We begin with a 63-residue minibinder sitting against CheD, a probable chemoreceptor glutamine deamidase from Magnetococcales.

The target: MEYVWLDPGELYIGAGAEVHTVLGSCVSVIFYHPRSRLGAMCHGKRATRNCAHPASGIKICRDMGDYVSCVMPFLLASFTARGIARQELEVKLFGGAMMFGSASPALDLPGFTVGKRNVDTAMSFVRANHLHLTASDVGGPWARQLIFTTATGEIRLRRIRASEQELSNLDAGQGAGGRNHAF

The starting binder: MFDDLVKFVKKLLAMADEILSHARKERKGNPGKFDAFIVSDDDDPFRIEFEVSGGNLRIRFFR

Co-folded model of the target and the binder:
């Protein structure tokens, strides 16, 4: 079984891995097909963007994995392209920590946090596409260590208390992958 | 459109299959990693790295 570390903006599609990440206000959305044991996982940093590219879906840009509204259609299309109906998928959603504190008062307001916007965007996609959300752990003041085992569909999740600076670093994508932090 | 995205993904999967088949046929030592370039129509070039290992495909975007 392959060990895969997923940095912000990256994505994995496959069947033979244990996929690891740590989430601040970012979200991971997991699509799992139990029959074939094919899994996909992203690490989205931001909800949406105004993009110069058409919303046609024909083009991929360098930032696709960063935006929940861009990466989720790509992951779903990856199963559809393999002949897998969306009704056969289990979807799981994690992350979206809300940073609290005096350093960023606008981020403390309901509806304005990066984490909440990421979660709301993912949930809207799930509803609009009639996907089966089978697990979620979102919001709150915690970082989350997340492990997805594609062979079984198993999720292991640990909530981690993190400083505001550590959450900010995770959101910026700096030093992810273990060099600069104890996670 | 979603259908156009599905067509694009089918092309990506076919390209990955061709690379894997070619590496197996030529007995290349480590065919698990290769670069592919997709140039945006908006002149925003980027690289896609495909890692193929044990029948799995990992996609990374480089900025």
């Amino acid at each position: 079984m392959e060990y895969v570390w997923l940095d912000p903006g990256e994505l994995y599609i496959g069947a033979g891995a244990e996929v690891h990440t740590v989430l601040g206000s970012c979200v991971s959305v997991i699509f799992y097909h139990p029959r074939s044991r094919l899994g996909a996982m992203c690490h989205g940093k931001r909800a949406t963007r105004n993009c110069a590219h058409p919303a046609s879906g024909i083009k991929i840009c360098r930032d696709m994995g960063d935006y929940v509204s861009c990466v989720m259609p790509f992951l779903l299309a990856s199963f559809t392209a393999r002949g897998i109906a969306r009704q056969e998928l289990e979807v799981k959603l994690f992350g979206g920590a809300m940073m609290f504190g005096s350093a960023s008062p606008a981020l403390d307001l309901p509806g304005f946090t990066v984490g909440k916007r990421n979660v709301d965007t993912a949930m809207s996609f799930v509803r609009a596409n009639h996907l089966h959300l089978t697990a979620s752990d979102v919001g709150g003041p915690w970082a989350r260590q997340l492990i997805f085992t594609t062979a079984t569909g198993e999720i292991r999740l640990r909530r981690i208390r993190a400083s505001e600076q550590e959450l900010s670093n995770l959101d910026a994508g700096q030093g992810a992958g273990g060099r600069n932090h104890a996670f | 459109m979603f259908d156009d995205l599905v067509k694009f993904v089918k092309k990506l999967l076919a390209m990955a299959d061709e690379i894997l088949s070619h590496a197996r046929k030529e007995r290349k030592g480590n065919p698990g990693k290769f670069d592919a370039f997709i140039v945006s129509d908006d002149d925003d070039p980027f690289r896609i790295e495909f890692e193929v290992s044990g029948g799995n495909l990992r996609i990374r975007f480089f900025r």

The binder's first helix rests on a target helix, around Phe74 and Ala77, while its third strand runs beside the target's Glu10 to Tyr12. Every structure and outcome here is computed, and nothing is measured. Each candidate makes a few swaps in the parent, our best design so far. Swapped residues are always the binder's, and the partners they touch are the target's.

## Candidate 1

First come Arg58 to Lys and Phe61 to Tyr. The arginine pairs with the target's Glu10, and the phenylalanine touches Leu11, Ile60 and Met64. The prediction is essentially no change in affinity, so the parent stays. Lysine keeps the salt bridge and tyrosine keeps the ring's neighbors, which probably explains the tie.

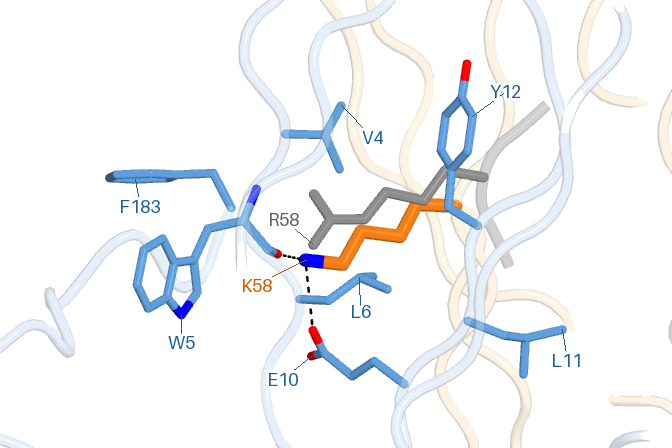
Arg58 to Lys near target Trp5 and Glu10, with the old side chain gray, the new one orange and target residues blue. In every panel, a dashed line is a polar contact in that particular model; only those that persist from model to model count as bonds in the text.

## Candidate 2

Arg58 to Lys returns, again facing Glu10, now with Phe46 to His, where the ring lies on Ile60 and Arg62. The pair seems to help predicted binding, and becomes the parent. Histidine touches Cys61 and Arg62, while lysine keeps the bridge and adds Leu6. Given the earlier tie, histidine may be contributing, but neither swap is tested alone.

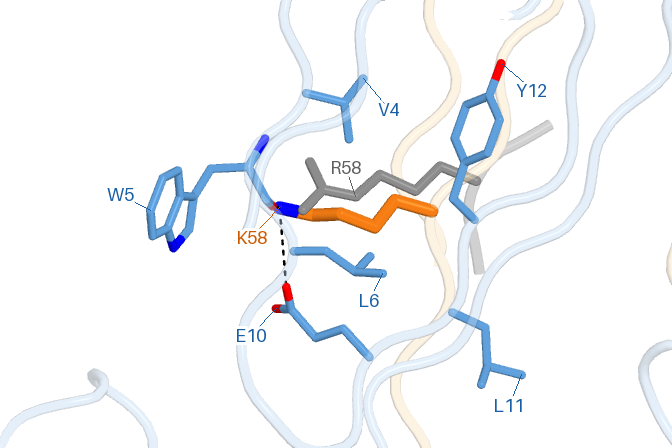
Arg58 to Lys beside target Trp5, Leu6 and Glu10.

## Candidate 3

Now take Leu12 to Val, Glu51 to Thr and Gly55 to Lys. The leucine rests on Phe74, the glutamate has no steady partner, and the glycine grazes Ile13 through Ala15. Modelled association is favored over the parent, so all three carry forward. Valine and lysine make only light contact, but threonine meets Phe183, as do the binder's Ser53 and Asn56. That new patch may explain the gain.

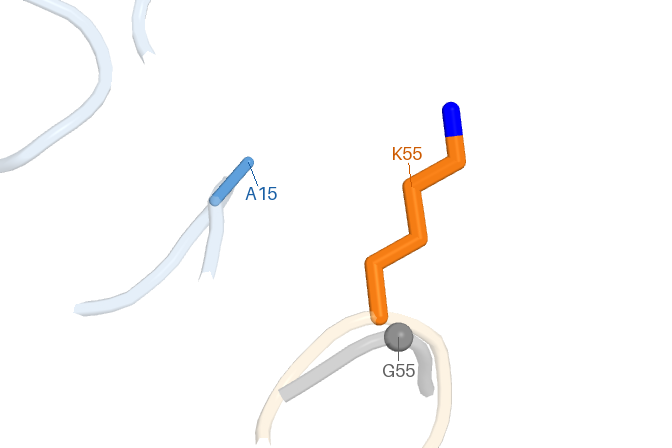
Gly55 to Lys near target Ala15.

## Candidate 4

Here we have Asp41 to Glu, Asn56 to Leu and Arg63 to Lys. The aspartate pairs with Lys59, the asparagine hydrogen-bonds to Glu2, Tyr12 and the Ala15 backbone, and the arginine lies against Arg62. We see a large predicted loss in affinity and keep the parent. Lysine stays on Arg62, but glutamate drops the salt bridge, and leucine, though still touching Glu2 and Tyr12, cannot hydrogen-bond through its side chain. Those missing polar links are plausible causes.

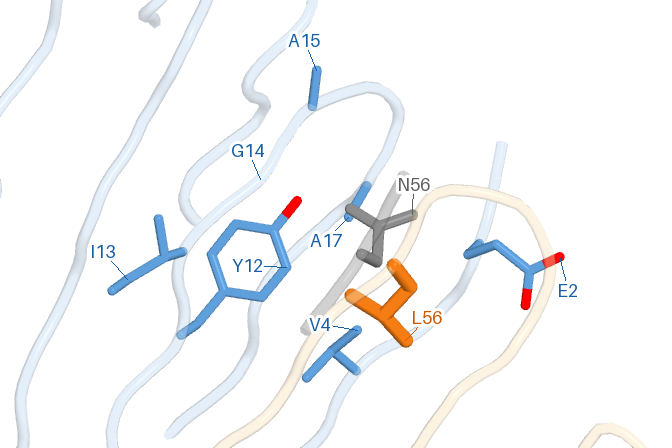
Asn56 to Leu among target Glu2, Val4 and Tyr12.

## Candidate 5

Consider Thr51 to Gln, Asn56 to Pro and Phe61 to Lys. Threonine touches Phe183, asparagine holds those hydrogen bonds, and phenylalanine sits on Met64 and Phe74. These swaps seem to hurt badly in the model, and we drop them. The binder cannot be placed reliably, so there are no contacts to read. Proline may disrupt the strand, and lysine brings charge to a greasy patch.

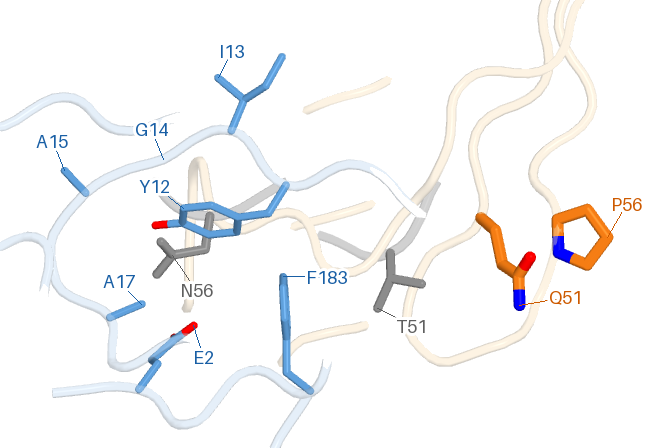
Asn56 to Pro and Thr51 to Gln, laid onto the parent's pose near target Glu2, Tyr12 and Phe183.

## Candidate 6

Next are Val6 to Ile, where valine touches Ala77, Thr80 and Ala81, and Ser21 to Ala, which has no steady partner. Computed association is favored, giving us a new parent. Isoleucine touches Thr80 and Ala81, alanine stays clear of the target, and the binder's Val12 settles onto Phe74. Alanine suits helices and might steady this one, though the contacts offer no clear explanation.

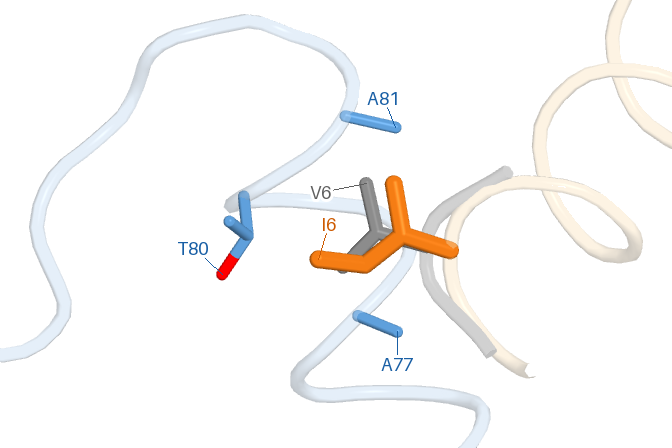
Val6 to Ile facing target Ala77, Thr80 and Ala81.

## Candidate 7

At the binder's tip, we try Phe2 to Ser and Asp4 to Ser. The ring covers Leu76, Ala77 and Thr80, while the aspartate brushes Ile60. The result is a predicted gain in affinity, and both swaps stay. The serines only skim Ile58, but the binder's Met1 takes over Leu76 and Ala77, and its Leu57 gains a backbone hydrogen bond to target Ile13. Removing the ring perhaps lets the binder settle better.

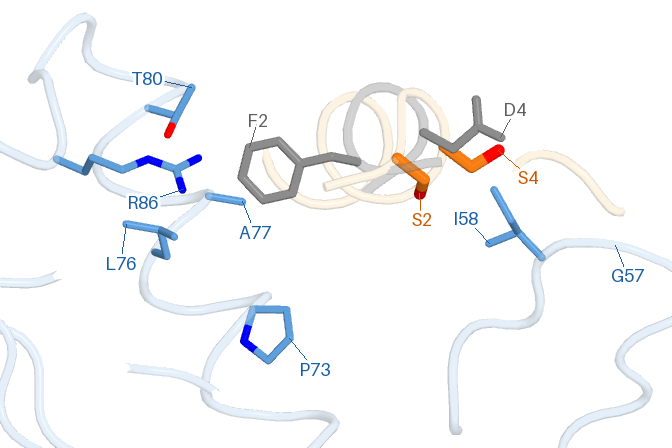
Phe2 to Ser and Asp4 to Ser near target Ile58, Leu76 and Ala77.

## Candidate 8

This candidate combines Met1 to Ile, Phe34 to Gln and Ile59 to Val. Methionine lies on Leu76 and Ala77, phenylalanine has no steady target contact, and isoleucine pairs backbones with Leu11. The combination seems to hurt predicted binding severely, so the parent stands. No trustworthy placement emerges. Losing the phenylalanine could weaken the binder's own core, but that is an inference.

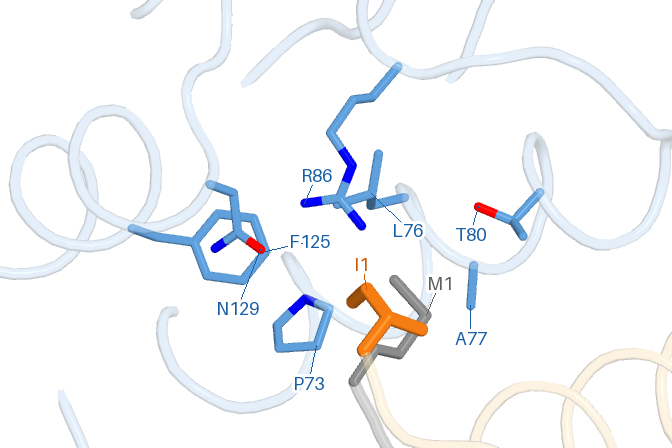
Met1 to Ile near target Pro73, Leu76 and Ala77.

## Candidate 9

Met1 to Ile appears again, at Leu76 and Ala77, with Pro45 to Ile and Gly54 to Glu, where the old residues graze Arg62 and Glu2 respectively. Modelled association is favored over the parent, and we adopt all three. Ile1 reaches Pro73 as well, while the other two make little or no contact. Broader hydrophobic coverage may help, and Ile1 alone is unlikely to explain the previous loss.

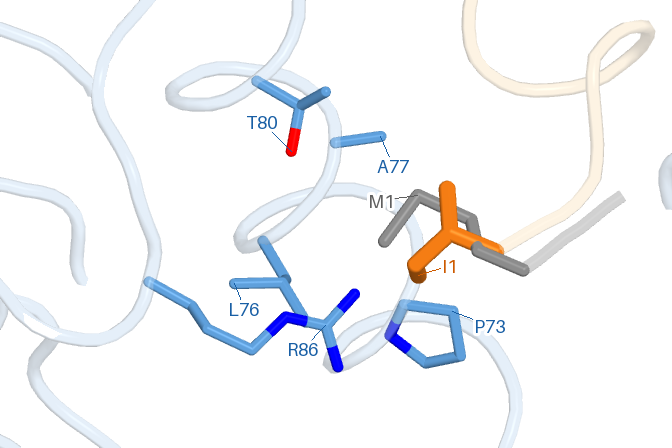
Met1 to Ile against target Pro73, Leu76 and Ala77.

## Candidate 10

Take Arg27 to Gly, with no steady partner, and Ile59 to Val, where isoleucine touches Leu11 and Phe74. Predicted affinity is about unchanged, and the parent stays. Valine loses Phe74 but keeps Leu11 and the backbone bond, which apparently suffices. That strengthens our suspicion of the Phe34 swap in candidate 8.

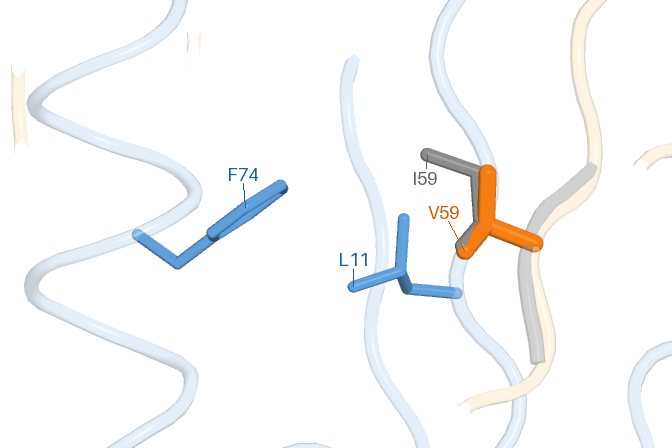
Ile59 to Val beside target Leu11 and Phe74.

## Candidate 11

In the first helix, we try Leu5 to Arg and Val9 to Pro. Both old residues rest on Phe74 and Ala77. The swaps seem to hurt greatly in the model and are discarded. Neither new residue holds a contact, the binder shifts, and its Ile1 lets go too. Charge likely suits this hydrophobic face poorly, and proline tends to break helices.

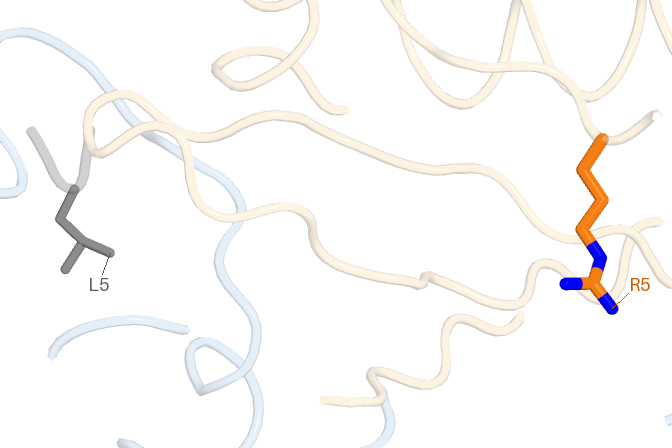
Leu5 to Arg, with the parent laid onto the candidate's pose and no target residue near enough to draw.

## Candidate 12

Now come Val9 to Ile and Leu13 to Phe. Valine touches Phe74, Ala77 and Ser78, and leucine touches Arg82. Computed association is disfavored relative to the parent, which we keep. Both retain their partners, and phenylalanine adds Ile13 and Ser78, but the binder's Val12 loses Phe74 and its second strand loses Phe183. The extra bulk may wedge the surfaces apart.

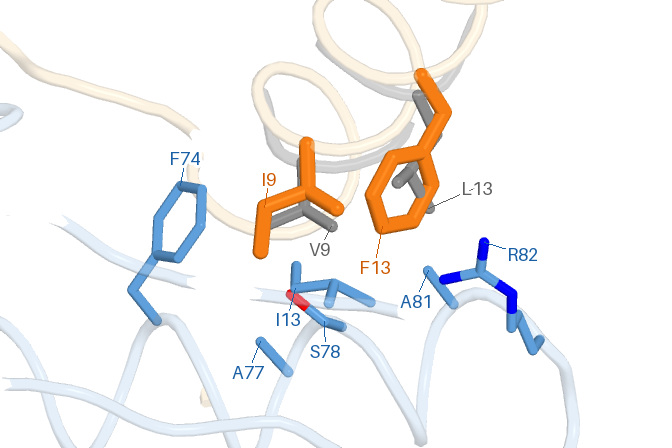
Val9 to Ile and Leu13 to Phe near target Phe74, Ser78 and Arg82.

## Candidate 13

Here are Ile1 to Met, Leu5 to Phe and Phe8 to Leu. The first two share Pro73 and Ala77, while Phe8 spans Ile60 and Phe74. We get a predicted loss in affinity, so the parent remains. Positions 1 and 5 keep their partners, but Leu8 trades Phe74 for Lys59. The side chains remain hydrophobic, so shape is the likely issue.

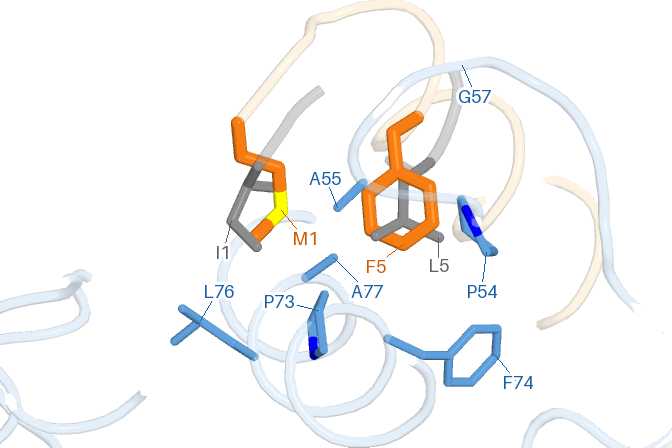
Leu5 to Phe and Ile1 to Met near target Pro73, Phe74 and Ala77.

## Candidate 14

Consider Val12 to Met, Ser53 to Tyr and Ile59 to His. Valine and isoleucine both touch Phe74, and serine hydrogen-bonds to Glu2. This set seems to hurt modelled binding sharply and is dropped. Methionine keeps Phe74, but tyrosine loses the hydrogen bond and histidine trades Phe74 for Ile13. Valine at 59 gave up Phe74 harmlessly, so added bulk or polarity is the likelier problem.

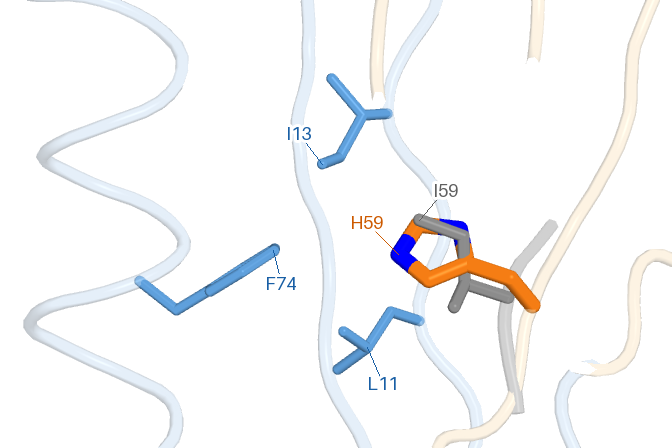
Ile59 to His among target Leu11, Ile13 and Phe74.

## Candidate 15

We turn to Phe37 to Asp, Ile59 to Val and Phe62 to Leu. Phe37 has no steady partner, Ile59 touches Leu11 and Phe74, and Phe62 brushes Arg62 and Asp63. Predicted association is on par with the parent, which stays. Valine again preserves the backbone pairing, and the other two probably had little contact to lose.

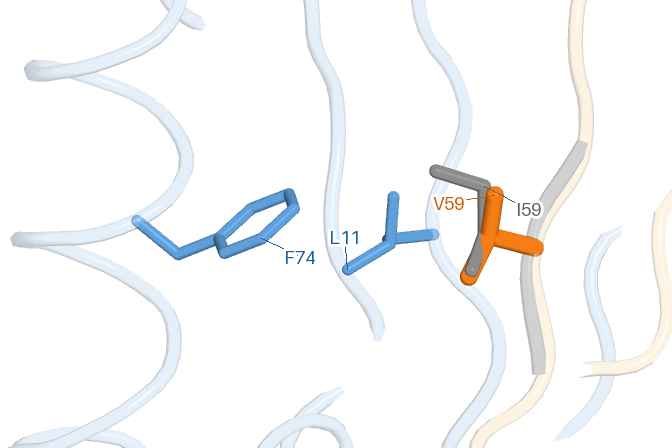
Ile59 to Val next to target Leu11 and Phe74.

## Candidate 16

Take Asp44 to Leu and Arg63 to His. The aspartate forms a salt bridge with Arg62, and the arginine grazes Arg62 and Asp63. Computed affinity is about the same, so we keep the parent. Leucine lies on Ile58 and Arg62, and histidine hydrogen-bonds to Asp63, perhaps offsetting the lost bridge.

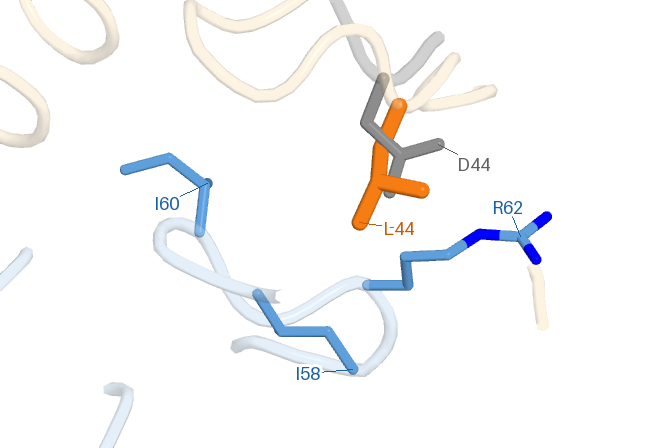
Asp44 to Leu near target Ile58, Ile60 and Arg62.

## What the target wants

The best design is candidate 9, predicted to bind far better than the start, with a confidently modelled interface.

Its sequence: ISDSLIKFVKKVLAMADEILAHARKERKGNPGKFDAFIVSDDDDIHRIEFTVSEKNLKIRFFR

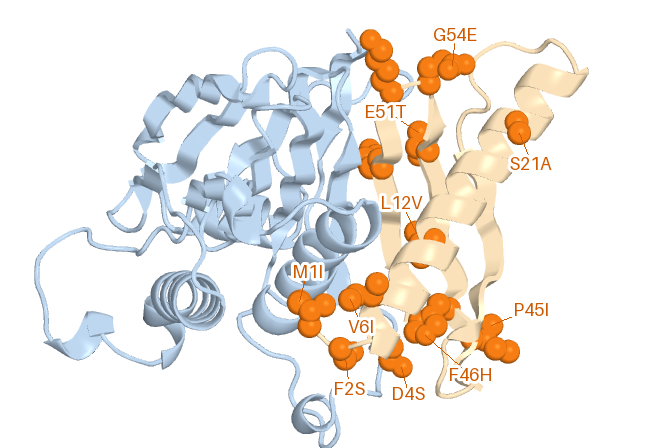
The final complex, with the target pale blue, the binder pale orange and side chains that differ from the start as orange spheres.

The predictions favor a snug hydrophobic face over the target's Pro73 to Ala77, built from the binder's Ile1, Leu5, Phe8, Val9 and Val12. They also favor a strand pairing with target Leu11 and Ile13, carrying isoleucine or valine at binder position 59 and an aromatic ring at 61. Alongside, they favor a positive charge at 58 for target Glu10, and small hydrogen-bonding residues, Ser53 and Asn56, for target Glu2 and Tyr12.

Because the swaps come in groups, our cautions are inferences. The predictions argue against charge or extra bulk on the helix's contact face, proline within that helix or the pairing strand, and stripping away those polar links or the binder's Phe34.